User: A tryptophan on a β-strand stands out in this site on an S-protein homolog from Ranunculaceae. How does my 86-residue minibinder meet it?
Target sequence: MGFGFSSNKIHGSKLTQLLLVAVMFLLWECSSVSGQRWISQIKTTVSVWNQLSENSTQHTGLYLHCKSADDDLGPHVLGVGQEFKWKFYVNIWETTLFWCYMAWIDTDGRQVQGSFDVYKAKRDYRKSGYHYCPRYVKRRGIYGNGPEPMFTWAPKE
Starting binder: DDDPNEKRFIYIDKNGKEYPVILKLLPDGRIRMALQKDGDVYIFIIDPDKRTVSGTVNGKPLTQAEIASILQNLGITLRSIKELLQ

The two are predicted to dock like this:
Amino acid sequence: MGFGFSSNKIHGSKLTQLLLVAVMFLLWECSSVSGQRWISQIKTTVSVWNQLSENSTQHTGLYLHCKSADDDLGPHVLGVGQEFKWKFYVNIWETTLFWCYMAWIDTDGRQVQGSFDVYKAKRDYRKSGYHYCPRYVKRRGIYGNGPEPMFTWAPKE
Amino acid sequence: DDDPNEKRFIYIDKNGKEYPVILKLLPDGRIRMALQKDGDVYIFIIDPDKRTVSGTVNGKPLTQAEIASILQNLGITLRSIKELLQ
Repeated sequence: MGFGFSSNKIHGSKLTQLLLVAVMFLLWECSSVSGQRWISQIKTTVSVWNQLSENSTQHTGLYLHCKSADDDLGPHVLGVGQEFKWKFYVNIWETTLFWCYMAWIDTDGRQVQGSFDVYKAKRDYRKSGYHYCPRYVKRRGIYGNGPEPMFTWAPKE
Repeated sequence: DDDPNEKRFIYIDKNGKEYPVILKLLPDGRIRMALQKDGDVYIFIIDPDKRTVSGTVNGKPLTQAEIASILQNLGITLRSIKELLQ
């Protein structure tokens, strides 16, 4: 085939397109490749910790129920200092989302509650430390790795 | 929780750019490659026996010229894909 084609544009000919694909396949099959690098993906871990121990003599149980579009992780009750964690791969669209309902009883007998997106790939994926996402449940709200809460509790219904 | 015929990788091109990839060997011997590039998801169906490739981007069909350009620019080879699926 001659060198120096004056145009790279594929005209509307189906035969021309088929020849380009066939040449691509031949080069693909015959290529000796250096420098390609493939690494396996690793799972993301989310961990929810009950840290409602701001009153050190009181053991406040945390009701926790987490779900995604595809999975229901079931209800759990965590004692102070306990964790619930799970592992998953973030989907290729980076739309992976886990939301959790949480509830506990304050010292005045009032139920404190909320529903939060504790993992959201569009927020959490590709951030520093993105393979481990701790969520610390405290009386003021739910904390990640920063000094400020990610979420605050909803008003009582 | 894992499909044994489905494997999950990060492809790293010669410039160090990373692309999430899921490879699946289909029962009929075709290869399904899902690749995320710049926020778009590409799905390629590769038939090594018939020497065909079809593909979509975010569900929309790609032309054969677009498929060839994308794969050539990424530097992904059929040989490397076959090796990963063995």

Expert: That is target Trp38, surrounded by binder Phe9, Tyr11, Val21, Ile76 and Leu84. The binder's first strand pairs with the target backbone from Arg37 to Gln41. Other binder residues reach the target's Ile92 loop and the helix carrying Trp28. All structures and binding outcomes here are computed, not measured.

User: Take this design as the template, replaced whenever a variant does better. How does binding shift, if at all, with Gln36Asp, Ser80Asp and Leu84Pro?

Expert: It is predicted to shift downward. In the template, binder Gln36 hydrogen-bonds to target Glu94, binder Ser80 to the target's own Gln36, and binder Leu84 rests on target Trp38. The variant cannot be placed reliably. Aspartate may repel Glu94, and proline may disrupt the binder's second helix, but no substitution is isolated.

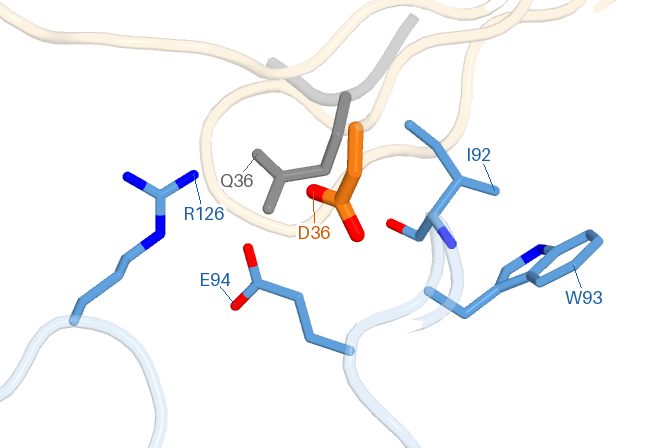
Gln36Asp overlaid on the template's pose near target Ile92 and Glu94, with the old side chain gray, the new one orange and target residues blue. Throughout, dashed lines are the polar contacts of just the one model drawn; the description keeps to bonds found in a majority of the models.

User: Before I put Ile10Leu with Val41Tyr on the order sheet, does the pair hurt binding?

Expert: Yes, predicted binding suffers badly. Binder Ile10 pairs its backbone with target Ile39, while binder Val41, on the fourth strand, lies against target Ile92 and Trp93. No dependable pose emerges for the variant. Both substitutions remove strand-favoring β-branched residues, and tyrosine might crowd the target loop.

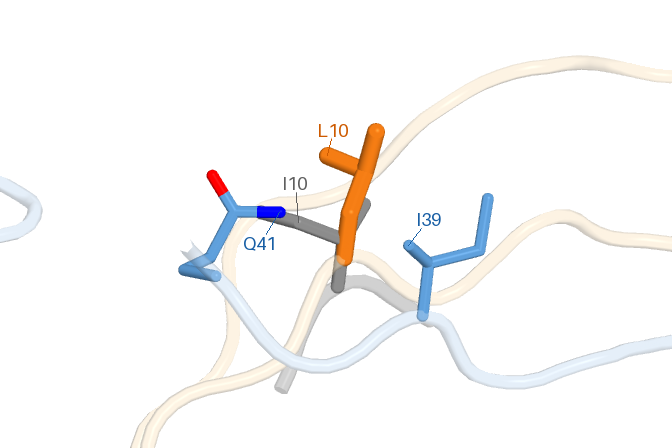
Ile10Leu beside target Ile39 and Gln41.

User: How's binding affected by Gln36Asn?

Expert: Positively, in the prediction, and this variant becomes the template. This third-strand residue stays against target Ile92 but trades its hydrogen bond to Glu94 for one to the Ile92 backbone. The shorter amide seems to have a suitable reach for that loop. Binder Ile10 and Glu18 also gain contact with target Lys127.

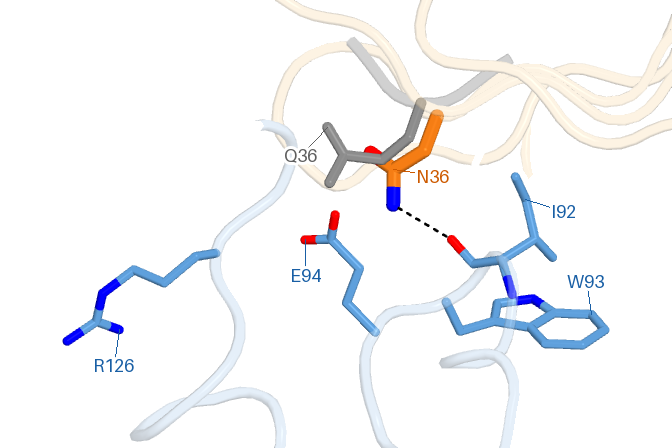
Gln36Asn beside target Ile92, Trp93 and Glu94.

User: Is binding preserved with Arg8Val, Tyr11His and Leu74Lys?

Expert: No, it is predicted to be greatly reduced. Binder Arg8 lies along target Gln41 and Tyr89, and binder Tyr11 along target Gln36 and Trp38, whereas binder Leu74 has no lasting target partner. The variant's placement is uncertain. Smaller first-strand side chains may cover the target less well, though any of the three could be responsible.

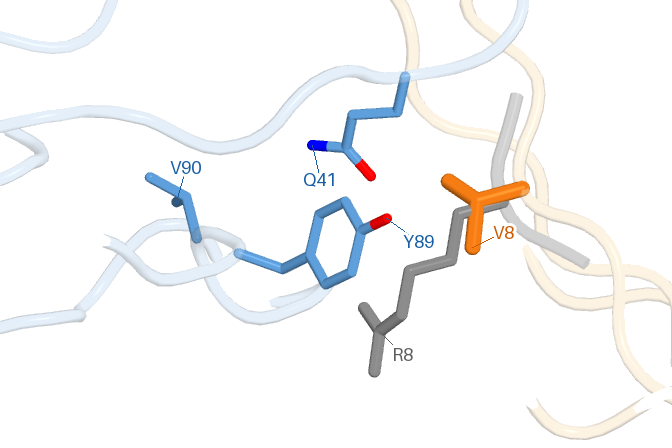
Arg8Val overlaid on the template's pose near target Gln41, Tyr89 and Val90.

User: Does binding shift with Phe9Tyr, Val41Ile and Ser80Met?

Expert: It doesn't shift appreciably in the model, so the template stays. Binder Tyr9 still meets target Trp38 and Ser40, and binder Ile41 still meets target Ile92 and Trp93, as befits conservative substitutions. Binder Met80 reaches target Gln36, while binder Asn36 loses its packing against target Ile92.

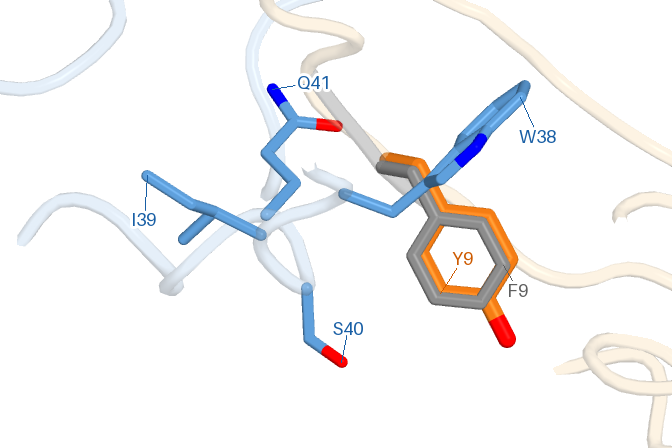
Phe9Tyr beside target Trp38, Ile39 and Ser40.

User: Before I order Tyr11Arg, Gln64His and Ile81Tyr, do they hurt binding?

Expert: Yes, modelled binding suffers. Binder Arg11 keeps the hydrogen bond to target Gln36 and contact with Trp38. In the binder's helices, however, position 64 lets go of target Val21 and position 81 of target Trp28. The whole pose moves, so blame is hard to assign.

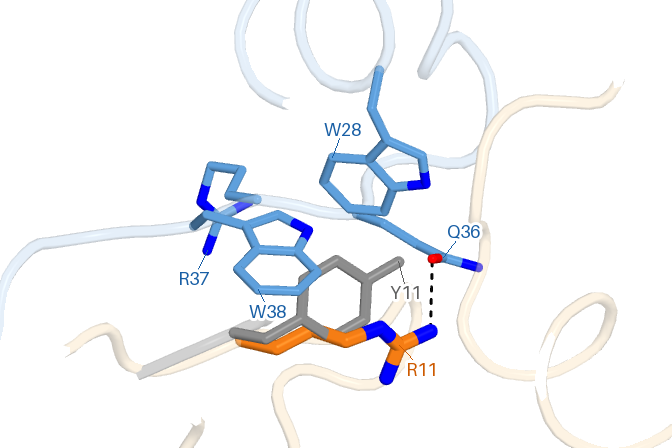
Tyr11Arg near target Gln36 and Trp38, with the old binder overlaid on the new pose.

User: How's binding affected by Leu71Phe with Leu78Ile?

Expert: Positively, by prediction, and both enter the template. Position 71, in the binder's first helix, switches from target Trp28 to Leu27. Ile78, in its second helix, keeps target Trp28, leaves Phe25 and Glu29, and forms a backbone hydrogen bond with Leu27. The pair apparently seats the target helix better, though their shares are unresolved.

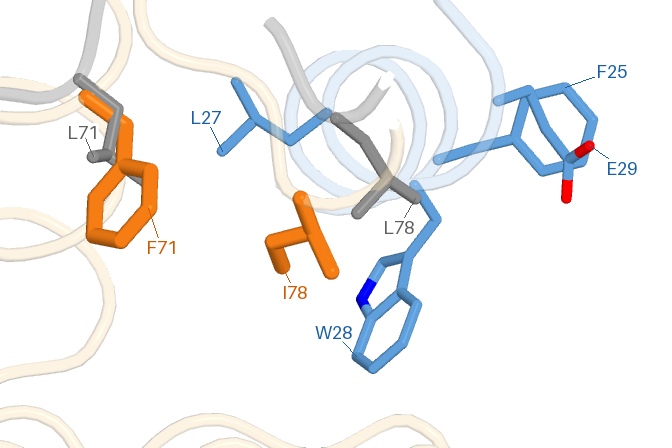
Leu78Ile and Leu71Phe beside target Phe25, Leu27, Trp28 and Glu29.

User: Is binding preserved with Asp2Asn and Tyr11Ala?

Expert: No, computed binding falls sharply. Asparagine lacks the charge behind binder Asp2's salt bridge to target Lys43, and alanine lacks the ring that covers target Gln36 and Trp38. Either loss could matter, and there is no trustworthy pose to inspect.

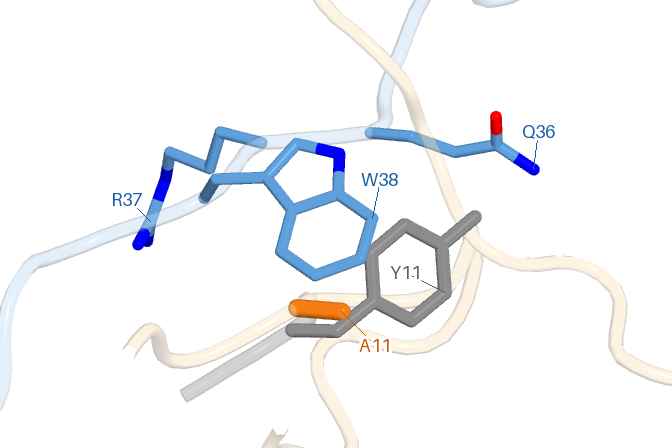
Tyr11Ala overlaid on the template's pose near target Gln36, Arg37 and Trp38.

User: How does binding shift with Arg51Leu and Arg79Met?

Expert: It doesn't, as far as the prediction goes. Binder Arg51 forms a salt bridge with target Glu29, and binder Arg79 hydrogen-bonds to the backbone of target Leu27 and Glu29. Neither replacement keeps a stable contact, which suggests these arginines are dispensable. The template is unchanged.

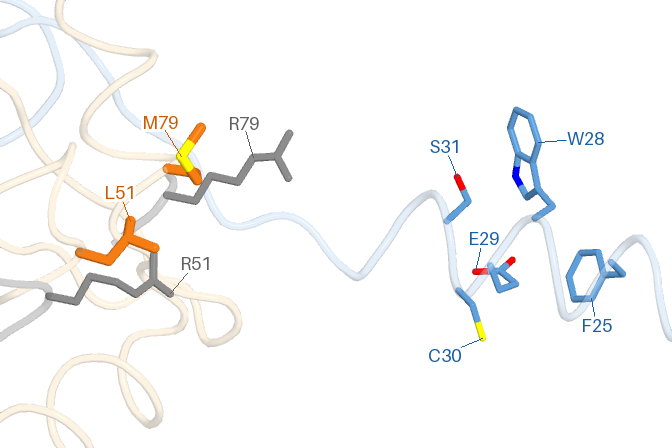
Arg79Met and Arg51Leu beside target Trp28, Glu29 and Cys30.

User: Before I order Ala34Leu, Phe71Leu and Ser80Lys, do they hurt binding?

Expert: No, they are actually predicted to help, and this variant becomes the template. On the binder's third strand, Leu34 presses against target Ile92, which alanine only grazes. Binder Lys80 reaches target Trp38. Both longer side chains plausibly bury more hydrophobic surface, but neither is tested alone. The restored binder Leu71 still meets target Leu27, so that contact needs no phenylalanine.

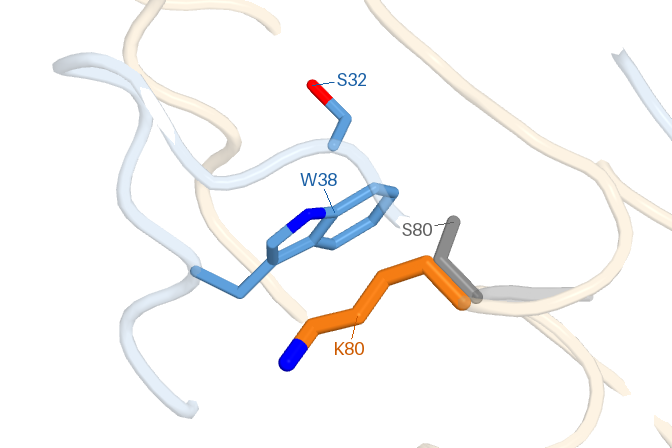
Ser80Lys beside target Ser32 and Trp38.

User: How's binding affected by Lys14Arg with Pro48Phe?

Expert: It isn't, really, in the model. Both sit in binder loops, where Arg14 now meets target Gly35 and Phe48 meets target Trp28. Binder Val53 loses Trp28 meanwhile, so gains and losses may cancel. Neither is kept.

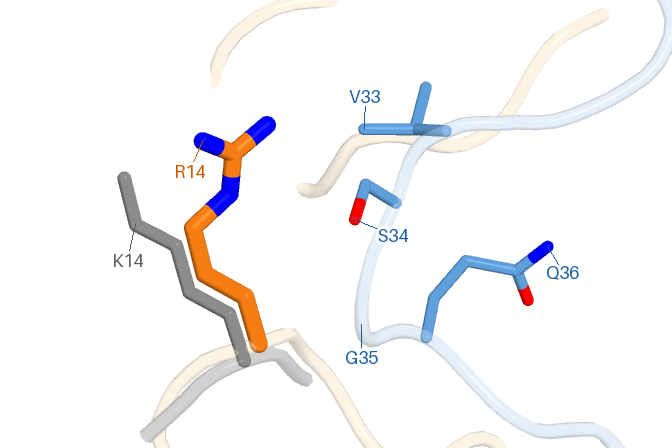
Lys14Arg beside target Ser34, Gly35 and Gln36.

User: Is binding preserved with Phe9Tyr and Tyr11Phe?

Expert: Yes, predicted binding is essentially preserved, and the template stays. Both binder rings remain on target Trp38, and Phe11 still covers target Gln36. The rings appear to matter more than which carries a hydroxyl.

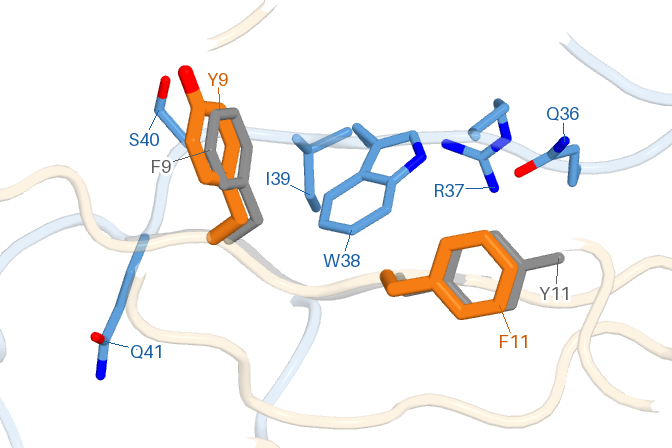
Phe9Tyr and Tyr11Phe along target Gln36 through Gln41.

User: Could you tell me how binding shifts with Phe9Ser, Glu18Tyr and Arg51Met?

Expert: Downward, according to the prediction. Binder Ser9 keeps target Trp38 but loses Ile39 and Ser40. Binder Tyr18 moves to target Arg126, giving up glutamate's contact with Lys127 and hydrogen bond to Ser128. Binder Met51 loses the salt bridge to target Glu29. That loss is tolerated in the Arg51Leu variant, making the other two substitutions likelier causes.

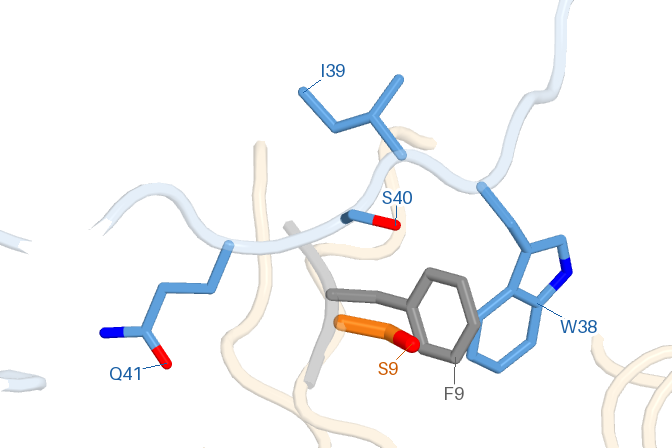
Phe9Ser beside target Trp38, Ile39 and Ser40.

User: Before Asp13Leu and Leu84Trp go on the order sheet, do they hurt binding?

Expert: Yes, binding is expected to suffer. Binder position 13 still only brushes target Gly35 and Gln36, and binder Trp84 still meets target Trp38, so local contacts explain little. Farther away, contacts with target Lys127 and Ser128 are lost.

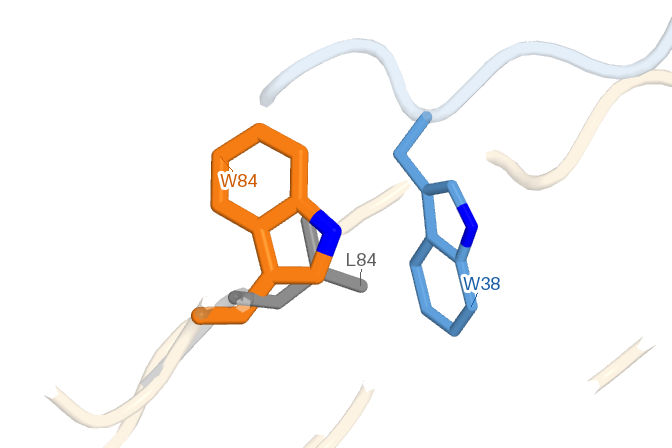
Leu84Trp beside target Trp38.

User: How's binding affected by Asn36Gly?

Expert: Negatively, in the model. Without its side chain, binder position 36 loses the hydrogen bond to the backbone of target Ile92 and hardly reaches that residue. This supports the idea that the short amide anchors the loop.

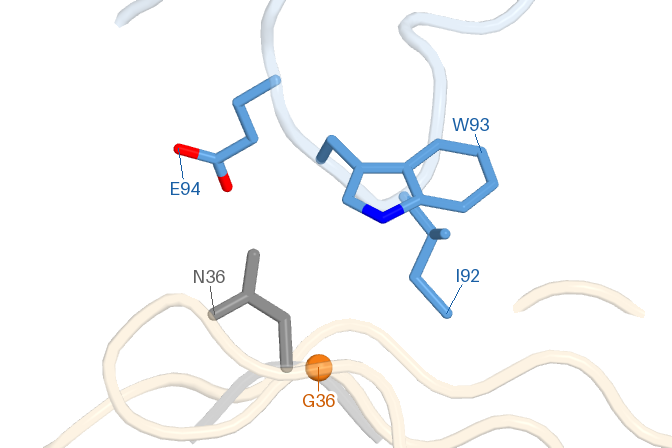
Asn36Gly beside target Ile92, Trp93 and Glu94.

User: Is binding preserved in the Arg8Gln variant?

Expert: No, predicted binding is much reduced. Binder Gln8 retains the contacts with target Gln41 and Tyr89 and even adds a hydrogen bond to the Val90 backbone, so its own contacts don't explain the drop. Arginine's charge or length may help position the binder, since some contacts with target Lys127 and Ser128 disappear.

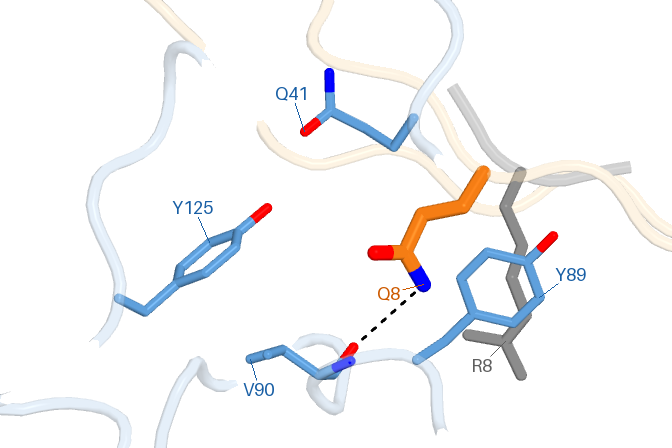
Arg8Gln beside target Gln41, Tyr89, Val90 and Tyr125.

User: How does binding shift, if at all, with Ala65Ile and Ile76Met?

Expert: The computed shift is downward. Binder Ile65 reaches target Leu19, and binder Met76 stays on target Trp38. However, binder Thr77 and Arg79 lose hydrogen bonds to the backbone of target Cys30 and Glu29, respectively. Either substitution may unsettle the fit along the target helix.

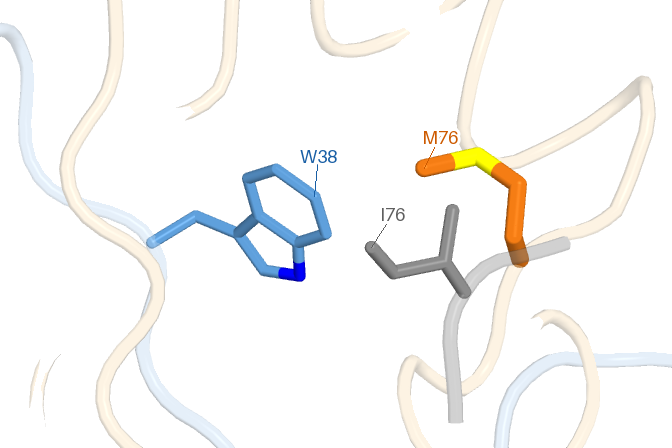
Ile76Met beside target Trp38.

User: Before I order Leu84Ser, does it hurt binding?

Expert: No, it is predicted to be essentially neutral, and the template stays. Binder Ser84 only skims target Trp38, so leucine's contact there seems to contribute little.

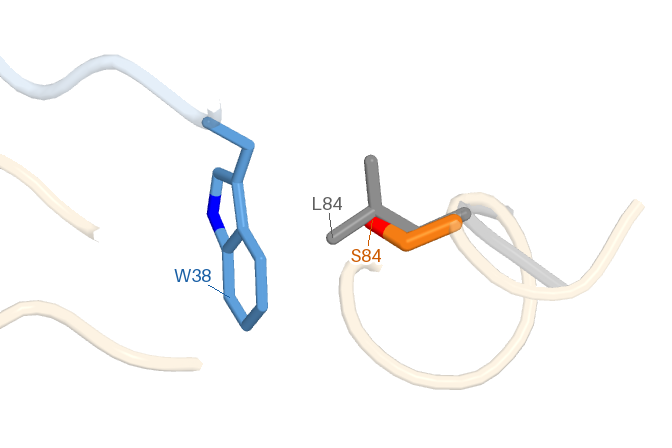
Leu84Ser beside target Trp38.

User: Which design comes out best overall?

Expert: The one carrying Ala34Leu, Gln36Asn, Leu78Ile and Ser80Lys. It is predicted to bind far better than the starting design, with a confidently modelled interface.
Final binder: DDDPNEKRFIYIDKNGKEYPVILKLLPDGRIRMLLNKDGDVYIFIIDPDKRTVSGTVNGKPLTQAEIASILQNLGITIRKIKELLQ

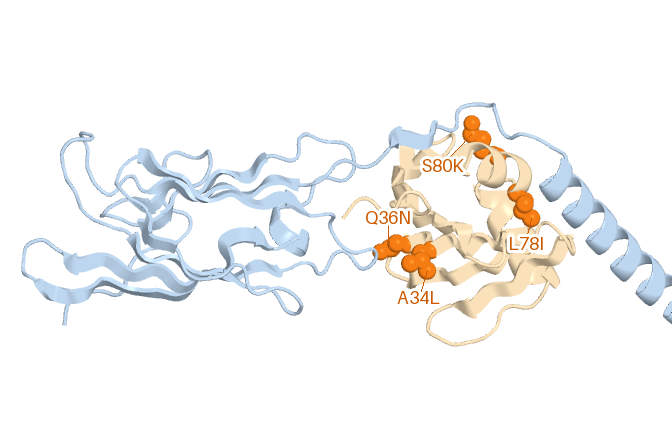
The whole final complex, with the target pale blue, the binder pale orange and side chains that differ from the start as orange spheres.

User: What does this target want from a binder?

Expert: The predictions favor a first strand that pairs with target Arg37 to Gln41 through binder positions 8, 10 and 12, with arginine at 8. Around target Trp38, they favor phenylalanine or tyrosine at binder positions 9 and 11, with Ile76 and Lys80 nearby. At target Ile92, they favor binder Asn36 bonding to the backbone, flanked by aliphatic residues at 34 and 41. Along target Leu27 and Trp28, they favor hydrophobic binder residues such as Leu71 and Ile78. Of these preferences, only Arg8 and Asn36 rest on single substitutions.

On the binder, the predictions argue against replacing Arg8 or stripping the side chain from 36. More tentatively, they discourage small residues at 9 or 11, a bulky ring at 41, and giving up Glu18 beside target Lys127 and Ser128. Binder Arg51, Arg79 and Leu84 can lose contacts at little predicted cost, although proline and tryptophan at 84 both appear in variants that fare worse.